Designing a minibinder against Trypanosoma ADP-ribosylation factor-like protein 16

The target is ADP-ribosylation factor-like protein 16 from Trypanosoma.

Target sequence: MKNSLIVYVLGPSGSGKTNLLRQLSCMCENGTLQARPIHDAPTQGQEVHSLVIKAPQQKALPRTVELREVGGELASLWERFIRSWQNSIKDKDGAQPALIYLVDALSPHLLPMASVMFSILKGSGGACRDWPTVVLLNKALAKNAMTEEELGFFLPVETCKNTQLFAVDSWNGLGLGDVMKWLISVAFSD

Starting binder sequence: SERTYHDRPESYYDFRIFVAIVAAQGMGVELVEETDEKAVYHLQKGRRRYRITLYKNGKMILKPL

A model of the two together, with the target as the first chain:
């Protein structure tokens, strides 16, 4: 497949999107996890990370995957960013999109907004409706963390096309192997 | 277990709108109590049920039923 693989990484502020992307990059480059950073300022605007993912088959070429993080405080603009991108590449190069939607297991009070925005993106007429999608419940090892059952009540994961849910903890690496397997699956599926 | 959260007073109205949206989308929603200070809903999706208590000061309580 010659298409660019573009993965949008969305989720409310404080969900850990930047840390997730840094850890995935570190895993791809070094095979290890990165130490905790000194500061954790919320992402403003959009950040882009490139990963090179090795094919699961020895003879296939590796694939570059672009991860586009959009700040959680700009949730009302997520669909606009995505639709603007879609319009700019329409009929060009044939970009292949996917979605990572990150939810903080320690912030259930953000679920209503997170659910509404997720439903706009993945629901009928949504910009990401048919995209390969993973919902990540981050900080899942923390004391009093929200469960996958609780998240599934508020986020309609089970009714969305091409959507999976993983529990992760990006600081200690829980579930990041599953995220990498998902990325490989998306990058190399035909 | 019951979870209690504190947010801005504007969250009360945002949650009321959210409840109306999910009711229109088919979630079971029952207004159980409404006073000058709070609204209490029972939410149902399949066999799962929750009580959500929304206070005008921005406090929110989520309790599985």
């Amino acid at each position: 497949m010659k298409n660019s693989l573009i993965v949008y990484v969305l989720g409310p502020s404080g969900s850990g999107k930047t840390n997730l992307l840094r850890q995935l990059s570190c895993m791809c480059e070094n095979g290890t996890l990165q130490a905790r950073p000194i500061h954790d300022a919320p992402t403003q605007g959009q950040e882009v990370h490139s990963l090179v993912i090795k094919a699961p088959q020895q003879k296939a070429l590796p694939r570059t995957v672009e991860l586009r993080e959009v700040g959680g405080e700009l949730a009302s603009l997520w669909e606009r960013f995505i639709r603007s991108w879609q319009n700019s590449i329409k009929d060009k190069d044939g970009a292949q999109p996917a979605l990572i939607y990150l939810v903080d297991a320690l912030s259930p009070h953000l679920l209503p907004m997170a659910s509404v925005m997720f439903s706009i993106l993945k629901g009928s007429g949504g910009a990401c409706r048919d995209w390969p999608t993973v919902v990540l419940l981050n900080k899942a090892l923390a004391k009093n963390a929200m469960t996958e059952e609780e998240l599934g009540f508020f986020l309609p994961v089970e009714t969305c096309k091409n959507t999976q849910l993983f529990a992760v903890d990006s600081w200690n690496g829980l579930g990041l192997g599953d995220v990498m397997k998902w990325l490989i699956s998306v990058a190399f599926s035909d | 277990s019951e979870r209690t959260y504190h947010d801005r007073p504007e969250s009360y109205y945002d949650f009321r709108i959210f409840v109306a949206i999910v009711a229109a989308q088919g979630m079971g929603v029952e207004l159980v109590e409404e006073t000058d200070e709070k609204a209490v809903y029972h939410l149902q999706k399949g066999r799962r049920r929750y009580r959500i208590t929304l206070y005008k000061n921005g406090k929110m309580i989520l309790k599985p039923l």

All structures and mutation effects here come from computation, not from experiment.

What happens when the starting binder takes the mutation Q44W, in its third strand? Predicted binding stays about the same. Glutamine only grazes the target's F153, and tryptophan, for all its extra surface, does no more. The starting binder remains the template, meaning the best design so far, on which each new variant is built.

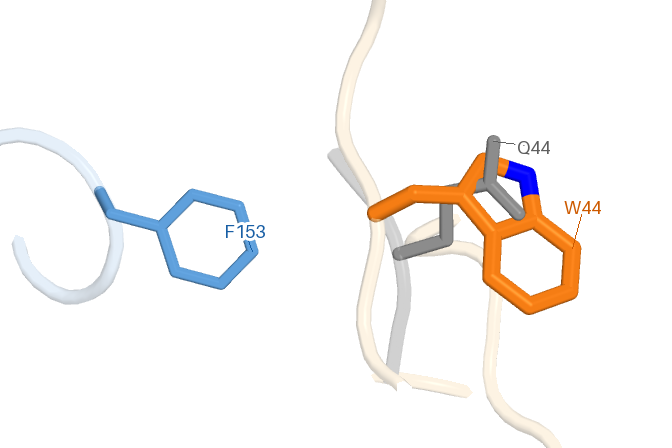
Q44W is shown near the target's F153, with the old side chain in gray, the new one in orange and the target in blue. Dashes in these pictures mark polar contacts in a single prediction; some don't hold up in repeat predictions, and the text doesn't count them.

How does the template respond to Y5N, in its first strand? The modelled interaction gets weaker. Y5 rests against the target's P108, a typical pairing of an aromatic ring with proline. The asparagine variant cannot be placed reliably on the target, so loss of that packing is only a plausible explanation. Y5 stays.

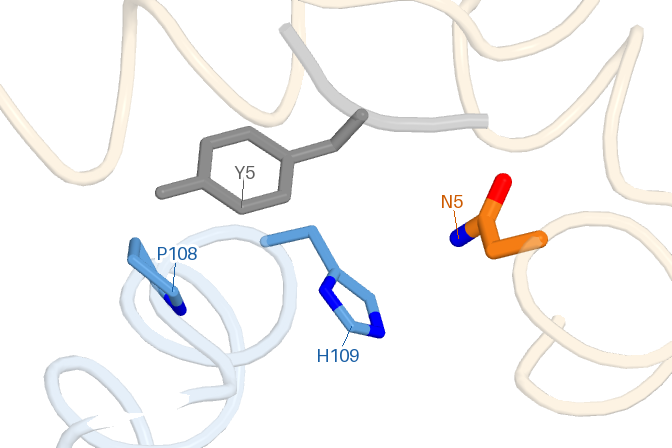
Y5N is laid onto the template's pose, beside the target's P108 and H109.

What does L43K do in the binder's third strand? It is predicted to weaken binding and is dropped. L43 nestles against the target's F153 and F154, whereas the lysine variant has no dependable bound structure. A charged group is probably costly to bury against these nonpolar rings.

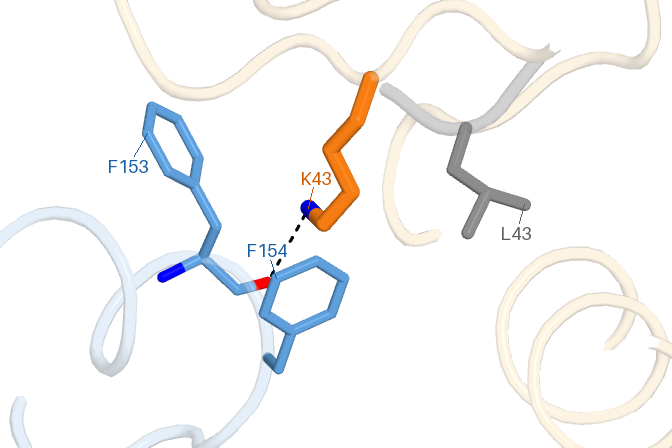
L43K appears with the target's F153 and F154.

How does F18L, in the binder's first helix, compare with the template? Predicted affinity is essentially unchanged. Phenylalanine lies against the target's P112 and S115, while leucine keeps P112 and meets L111 and F154 in place of S115. One set of contacts seems to compensate for the other, and the template keeps F18.

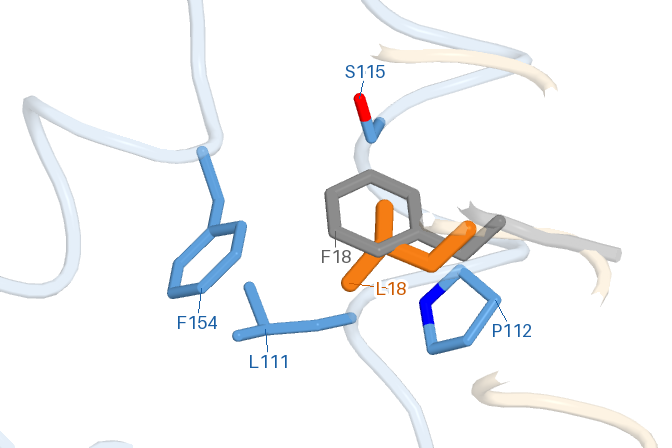
F18L is shown with the old binder laid onto the new pose, among the target's L111, P112, S115 and F154.

What if the binder's third strand takes a positive charge through Q44R? By the model, this variant is about as likely to bind as the template. Arginine, like glutamine, merely brushes the target's F153. Since neither bulk nor charge makes a difference, this position probably contributes little, and Q44 stays.

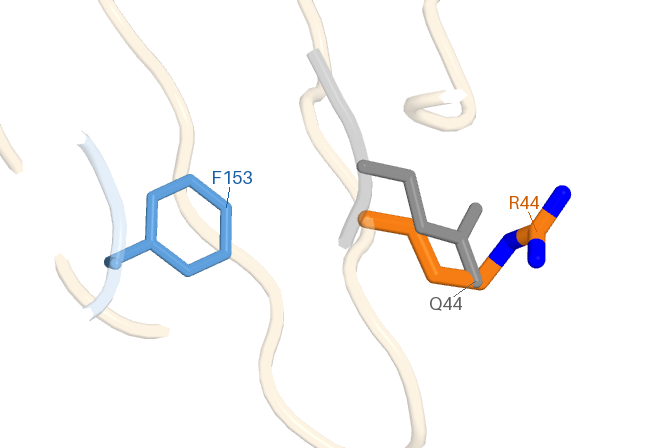
Q44R is drawn next to the target's F153.

What is the effect of L62P, in the binder's fifth strand? Predicted binding is weaker, so L62 is retained. Leucine sits against the target's F154, and the variant's placement is uncertain. Proline has less reach and lacks the backbone NH used in strand pairing, so it may both lose the contact and disturb the sheet.

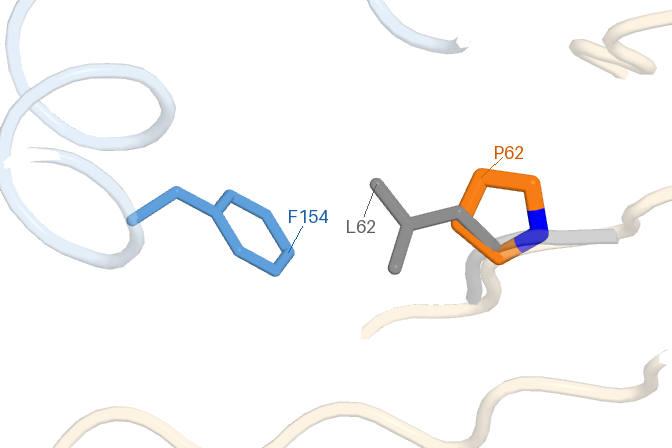
L62P is overlaid on the template's pose near the target's F154.

How does the binder fare with Y5Q? Its predicted affinity is lower than the template's, and the mutation is set aside. No trustworthy arrangement emerges to show what replaces tyrosine's contact with the target's P108. Glutamine is longer than asparagine, but its polar amide appears to be no substitute for the ring either.

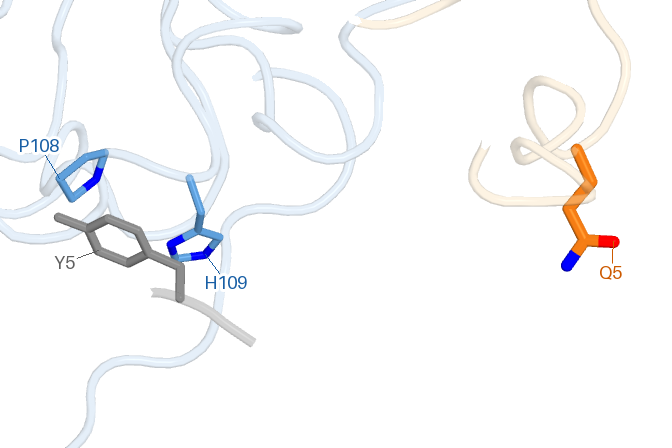
Y5Q is superimposed on the template's pose, with the target's P108 and H109.

What about Y5R, which puts a long, charged side chain at the same binder position? The variant is less likely to bind, by the model, and Y5 again stays. Its bound geometry is too uncertain to interpret. Although arginine ends in a flat group, it presumably cannot cover the target's P108 as tyrosine does.

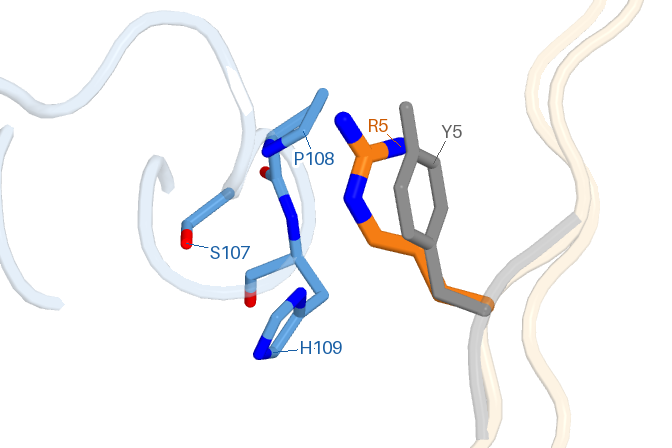
Y5R is laid onto the template's pose, near the target's S107, P108 and H109.

What follows from F15W, in the binder's first helix? The modelled interaction gets much stronger. Phenylalanine contacts the target's P112, while tryptophan spans L111, P112 and F154. The larger ring system probably fills this hydrophobic patch more completely. Elsewhere, the binder's R48 gains packing against the target's E149. This variant becomes the template.

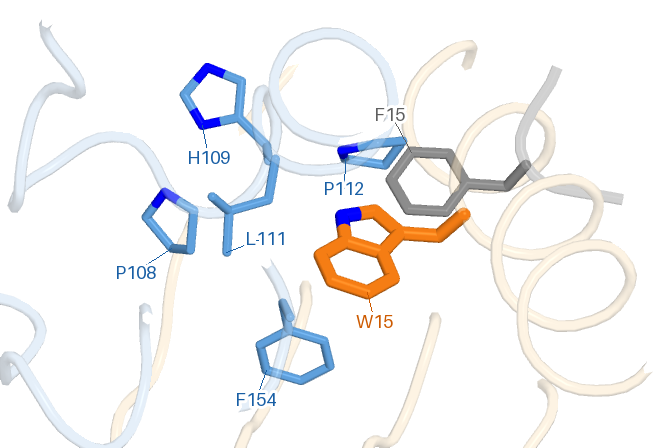
F15W is surrounded by the target's P108, H109, L111, P112 and F154.

How does R8P, in the loop after the binder's first strand, affect the new template? Predicted affinity is higher. Arginine has no persistent contact with the target, whereas proline leans on the target's H109. The binder's Y5 also gains a hydrogen bond to the backbone of the target's N144. Proline may help both through its own contact and by stiffening the loop. R8P is carried forward with F15W.

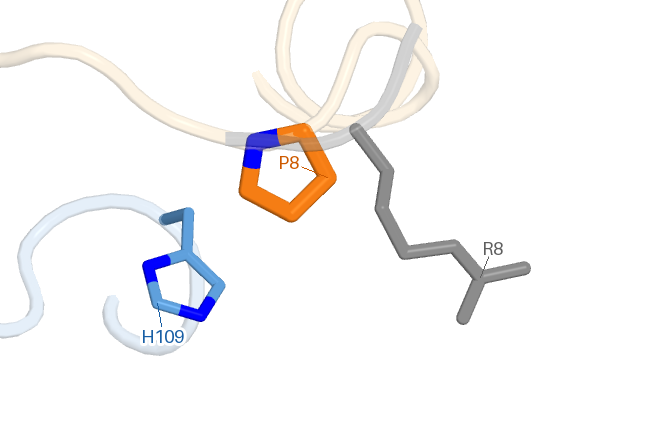
R8P is shown beside the target's H109.

What happens with R48K, which preserves the positive charge in the binder's fourth strand? Predicted binding is far weaker, and R48 stays. In the template, arginine lies against the target's F153, but the lysine variant yields no reliable complex. Charge alone seems insufficient, perhaps because arginine's flat guanidinium group suits an aromatic neighbour and offers hydrogen bonds that lysine cannot match.

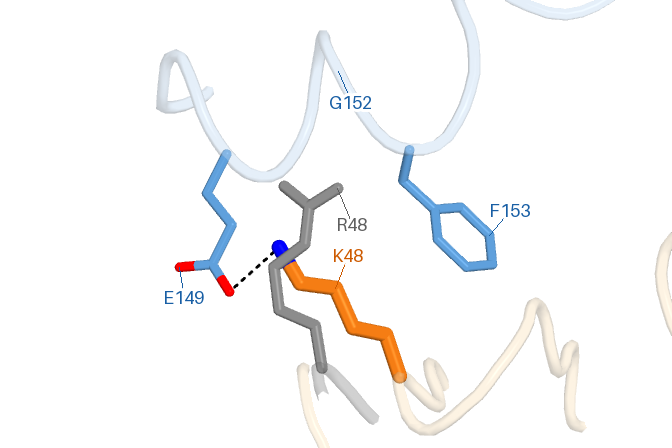
R48K appears with the target's E149, G152 and F153.

What does the nonpolar replacement Y5L do to this template? It is predicted to weaken binding greatly. Leucine still touches the target's P108 but loses tyrosine's hydrogen bond to the N144 backbone. The binder's T4 also loses its backbone hydrogen bond to N144, and its D7 loses both packing and a hydrogen bond with the target's H109.

New contacts form from the binder's Y13, I21 and Q25 to the target's H109, P112 and S115, respectively, without making up the difference. Taken together, the substitutions at this position suggest that tyrosine's combination of ring and hydroxyl is hard to replace, and it is kept.

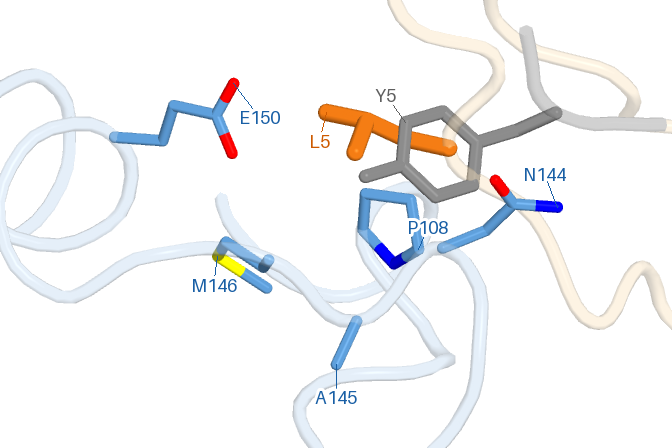
Y5L is drawn with the target's P108, N144, A145, M146 and E150.

How does Y50M, in the binder's fourth strand, turn out? The modelled interaction gets weaker. Tyrosine rests on the target's E150 and F153, while methionine contacts F153 and F154, and the binder shifts on the target. The binder's R3 now meets the target's N144, and its Y5 meets L106 and M146. However, hydrogen bonds disappear between the binder's T4, D7 and W15 and the target's N144, H109 and P108, respectively. Y50 may therefore help set the orientation of the whole binder, and it stays.

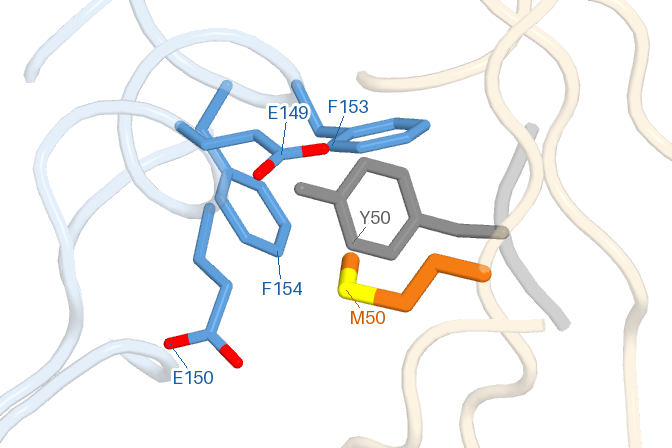
Y50M is shown among the target's E149, E150, F153 and F154.

What comes of D14T, in the binder's first helix? By the model, this variant is more likely to bind. Aspartate hardly reaches the target's P112, whereas threonine settles against it, and the binder's R3 gains packing with the target's E150. A neutral side chain with a methyl group plausibly suits the proline ring better than a carboxylate does. D14T joins the template.

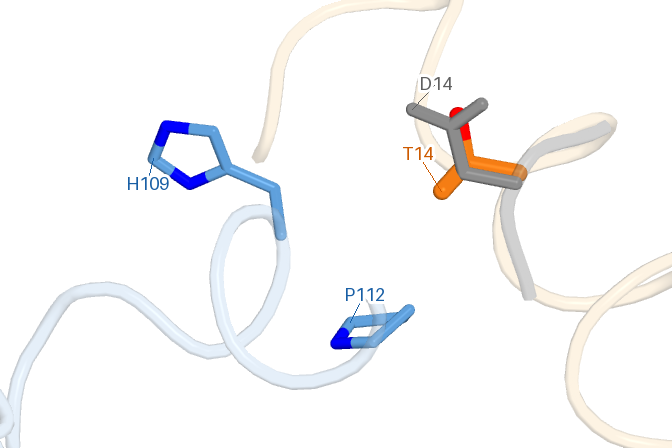
D14T appears near the target's H109 and P112.

What if K45F places an aromatic ring in the binder's third strand? Predicted affinity is much lower, so K45 is retained. Lysine lies along the target's F153 and donates hydrogen bonds to the backbone of G152 and F153. Phenylalanine's side chain cannot make such bonds, which is a likely cause, although the variant cannot be positioned well enough to check.

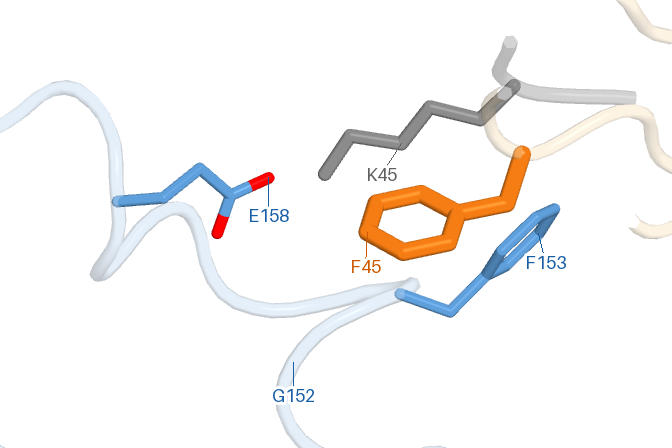
K45F is overlaid on the template's pose, with the target's G152, F153 and E158.

How does removing a side chain from the binder's loop with D7G play out? Predicted binding is about level with the template's. Aspartate packs against the target's H109 and hydrogen bonds to it, while glycine makes only glancing contact. The binder's R48 gains packing with the target's E149, and its R3 loses packing with E150. Aspartate's contacts seem to bring little net benefit, and the template is unchanged.

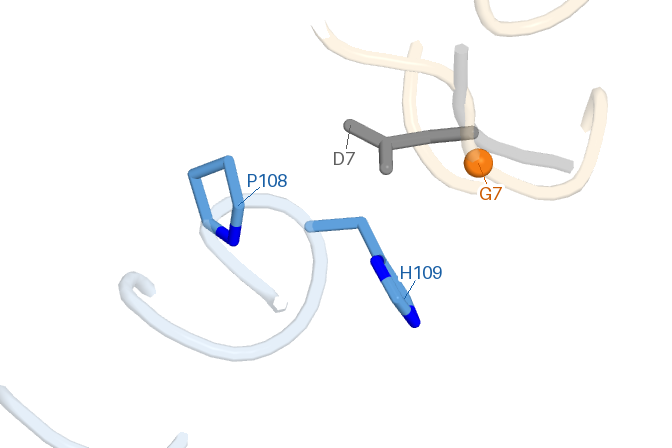
D7G is shown beside the target's P108 and H109.

What does P8V do at the neighbouring binder position? It is predicted to weaken binding. Proline's contact with the target's H109 is lost, and valine finds no lasting partner. The binder's R3 gains packing with the target's N144, but its T4 loses a backbone hydrogen bond to that residue. As in the comparison with arginine, proline seems to supply a useful loop shape and contact, so P8 stays.

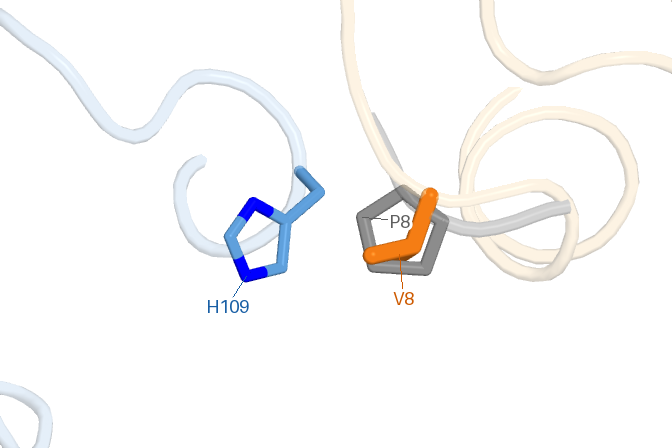
P8V is drawn next to the target's H109.

How does the template respond to D7M, in the same loop? Predicted binding is stronger. Methionine gives up aspartate's hydrogen bond to the target's H109 but lies across both P108 and H109. Since glycine makes little difference here, the gain probably comes from added nonpolar contact more than from removing the charge.

Nearby changes may also contribute. The binder's Y5 gains packing with the target's M146 and a hydrogen bond to E150, while its R3 moves its packing from the target's E150 to T147. The binder's T4 loses its backbone hydrogen bond to the target's N144, and its M60 loses contact with the target's P108. D7M is adopted.

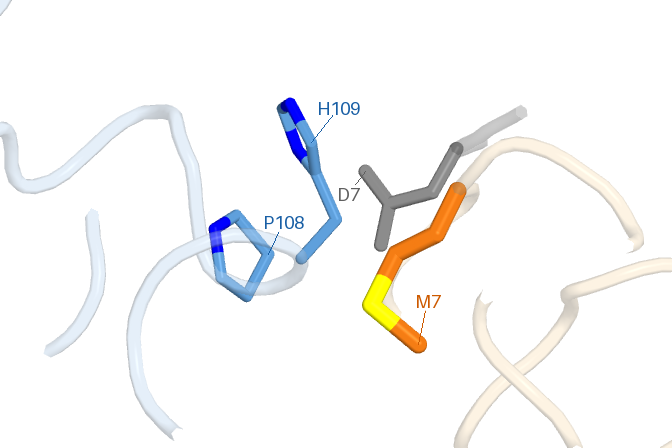
D7M appears with the target's P108 and H109.

The best design of the series combines D7M, R8P, D14T and F15W. Its predicted affinity is far higher than that of the starting binder, and its interface is modelled with confidence.

Final binder sequence: SERTYHMPPESYYTWRIFVAIVAAQGMGVELVEETDEKAVYHLQKGRRRYRITLYKNGKMILKPL

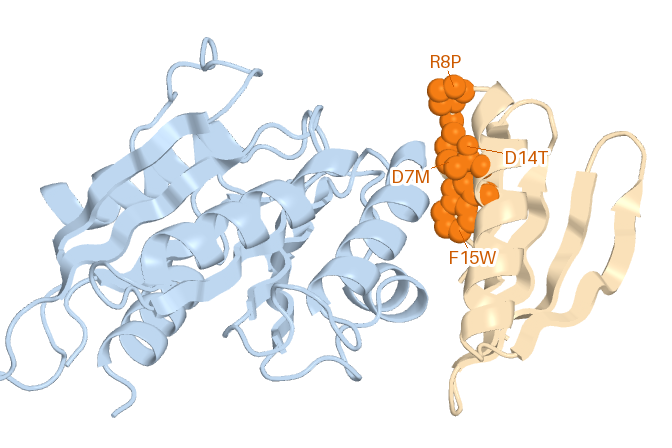
The whole final complex shows the target in pale blue and the binder in pale orange, with side chains that differ from the start as orange spheres.

For this target, the predictions favor a binder that covers the largely nonpolar surface formed by P108, H109, L111, P112, F153 and F154. In the binder's helix, that means tryptophan at position 15, which gives the largest predicted gain and in the final model also hydrogen bonds to the backbone of the target's P108. Threonine is preferred to aspartate at 14, while phenylalanine and leucine serve about equally at 18, at least in the starting design. In the binder's loop, methionine at 7 and proline at 8 suit the surface around the target's H109.

On the binder's strands, the predictions favor hydrophobic L43 and L62 and aromatic Y50 around the target's F153 and F154, together with side chains that both pack and hydrogen bond. These are tyrosine at 5 beside the target's P108 and E150, lysine at 45 for the backbone of G152 and F153, and arginine at 48 for F153 and the backbone of E149. The binder's R3 adds a salt bridge to the target's E150, though no variant tests it, and binder position 44 appears tolerant.

The changes to avoid, by the model, are a charge at binder position 43, proline in the strand at 62, valine in place of the loop proline at 8, and loss of tyrosine at 5 or 50. The largest predicted losses come from Y5L, K45F and R48K, which suggests that these positions need a particular shape and hydrogen-bonding group, beyond hydrophobic surface or charge alone.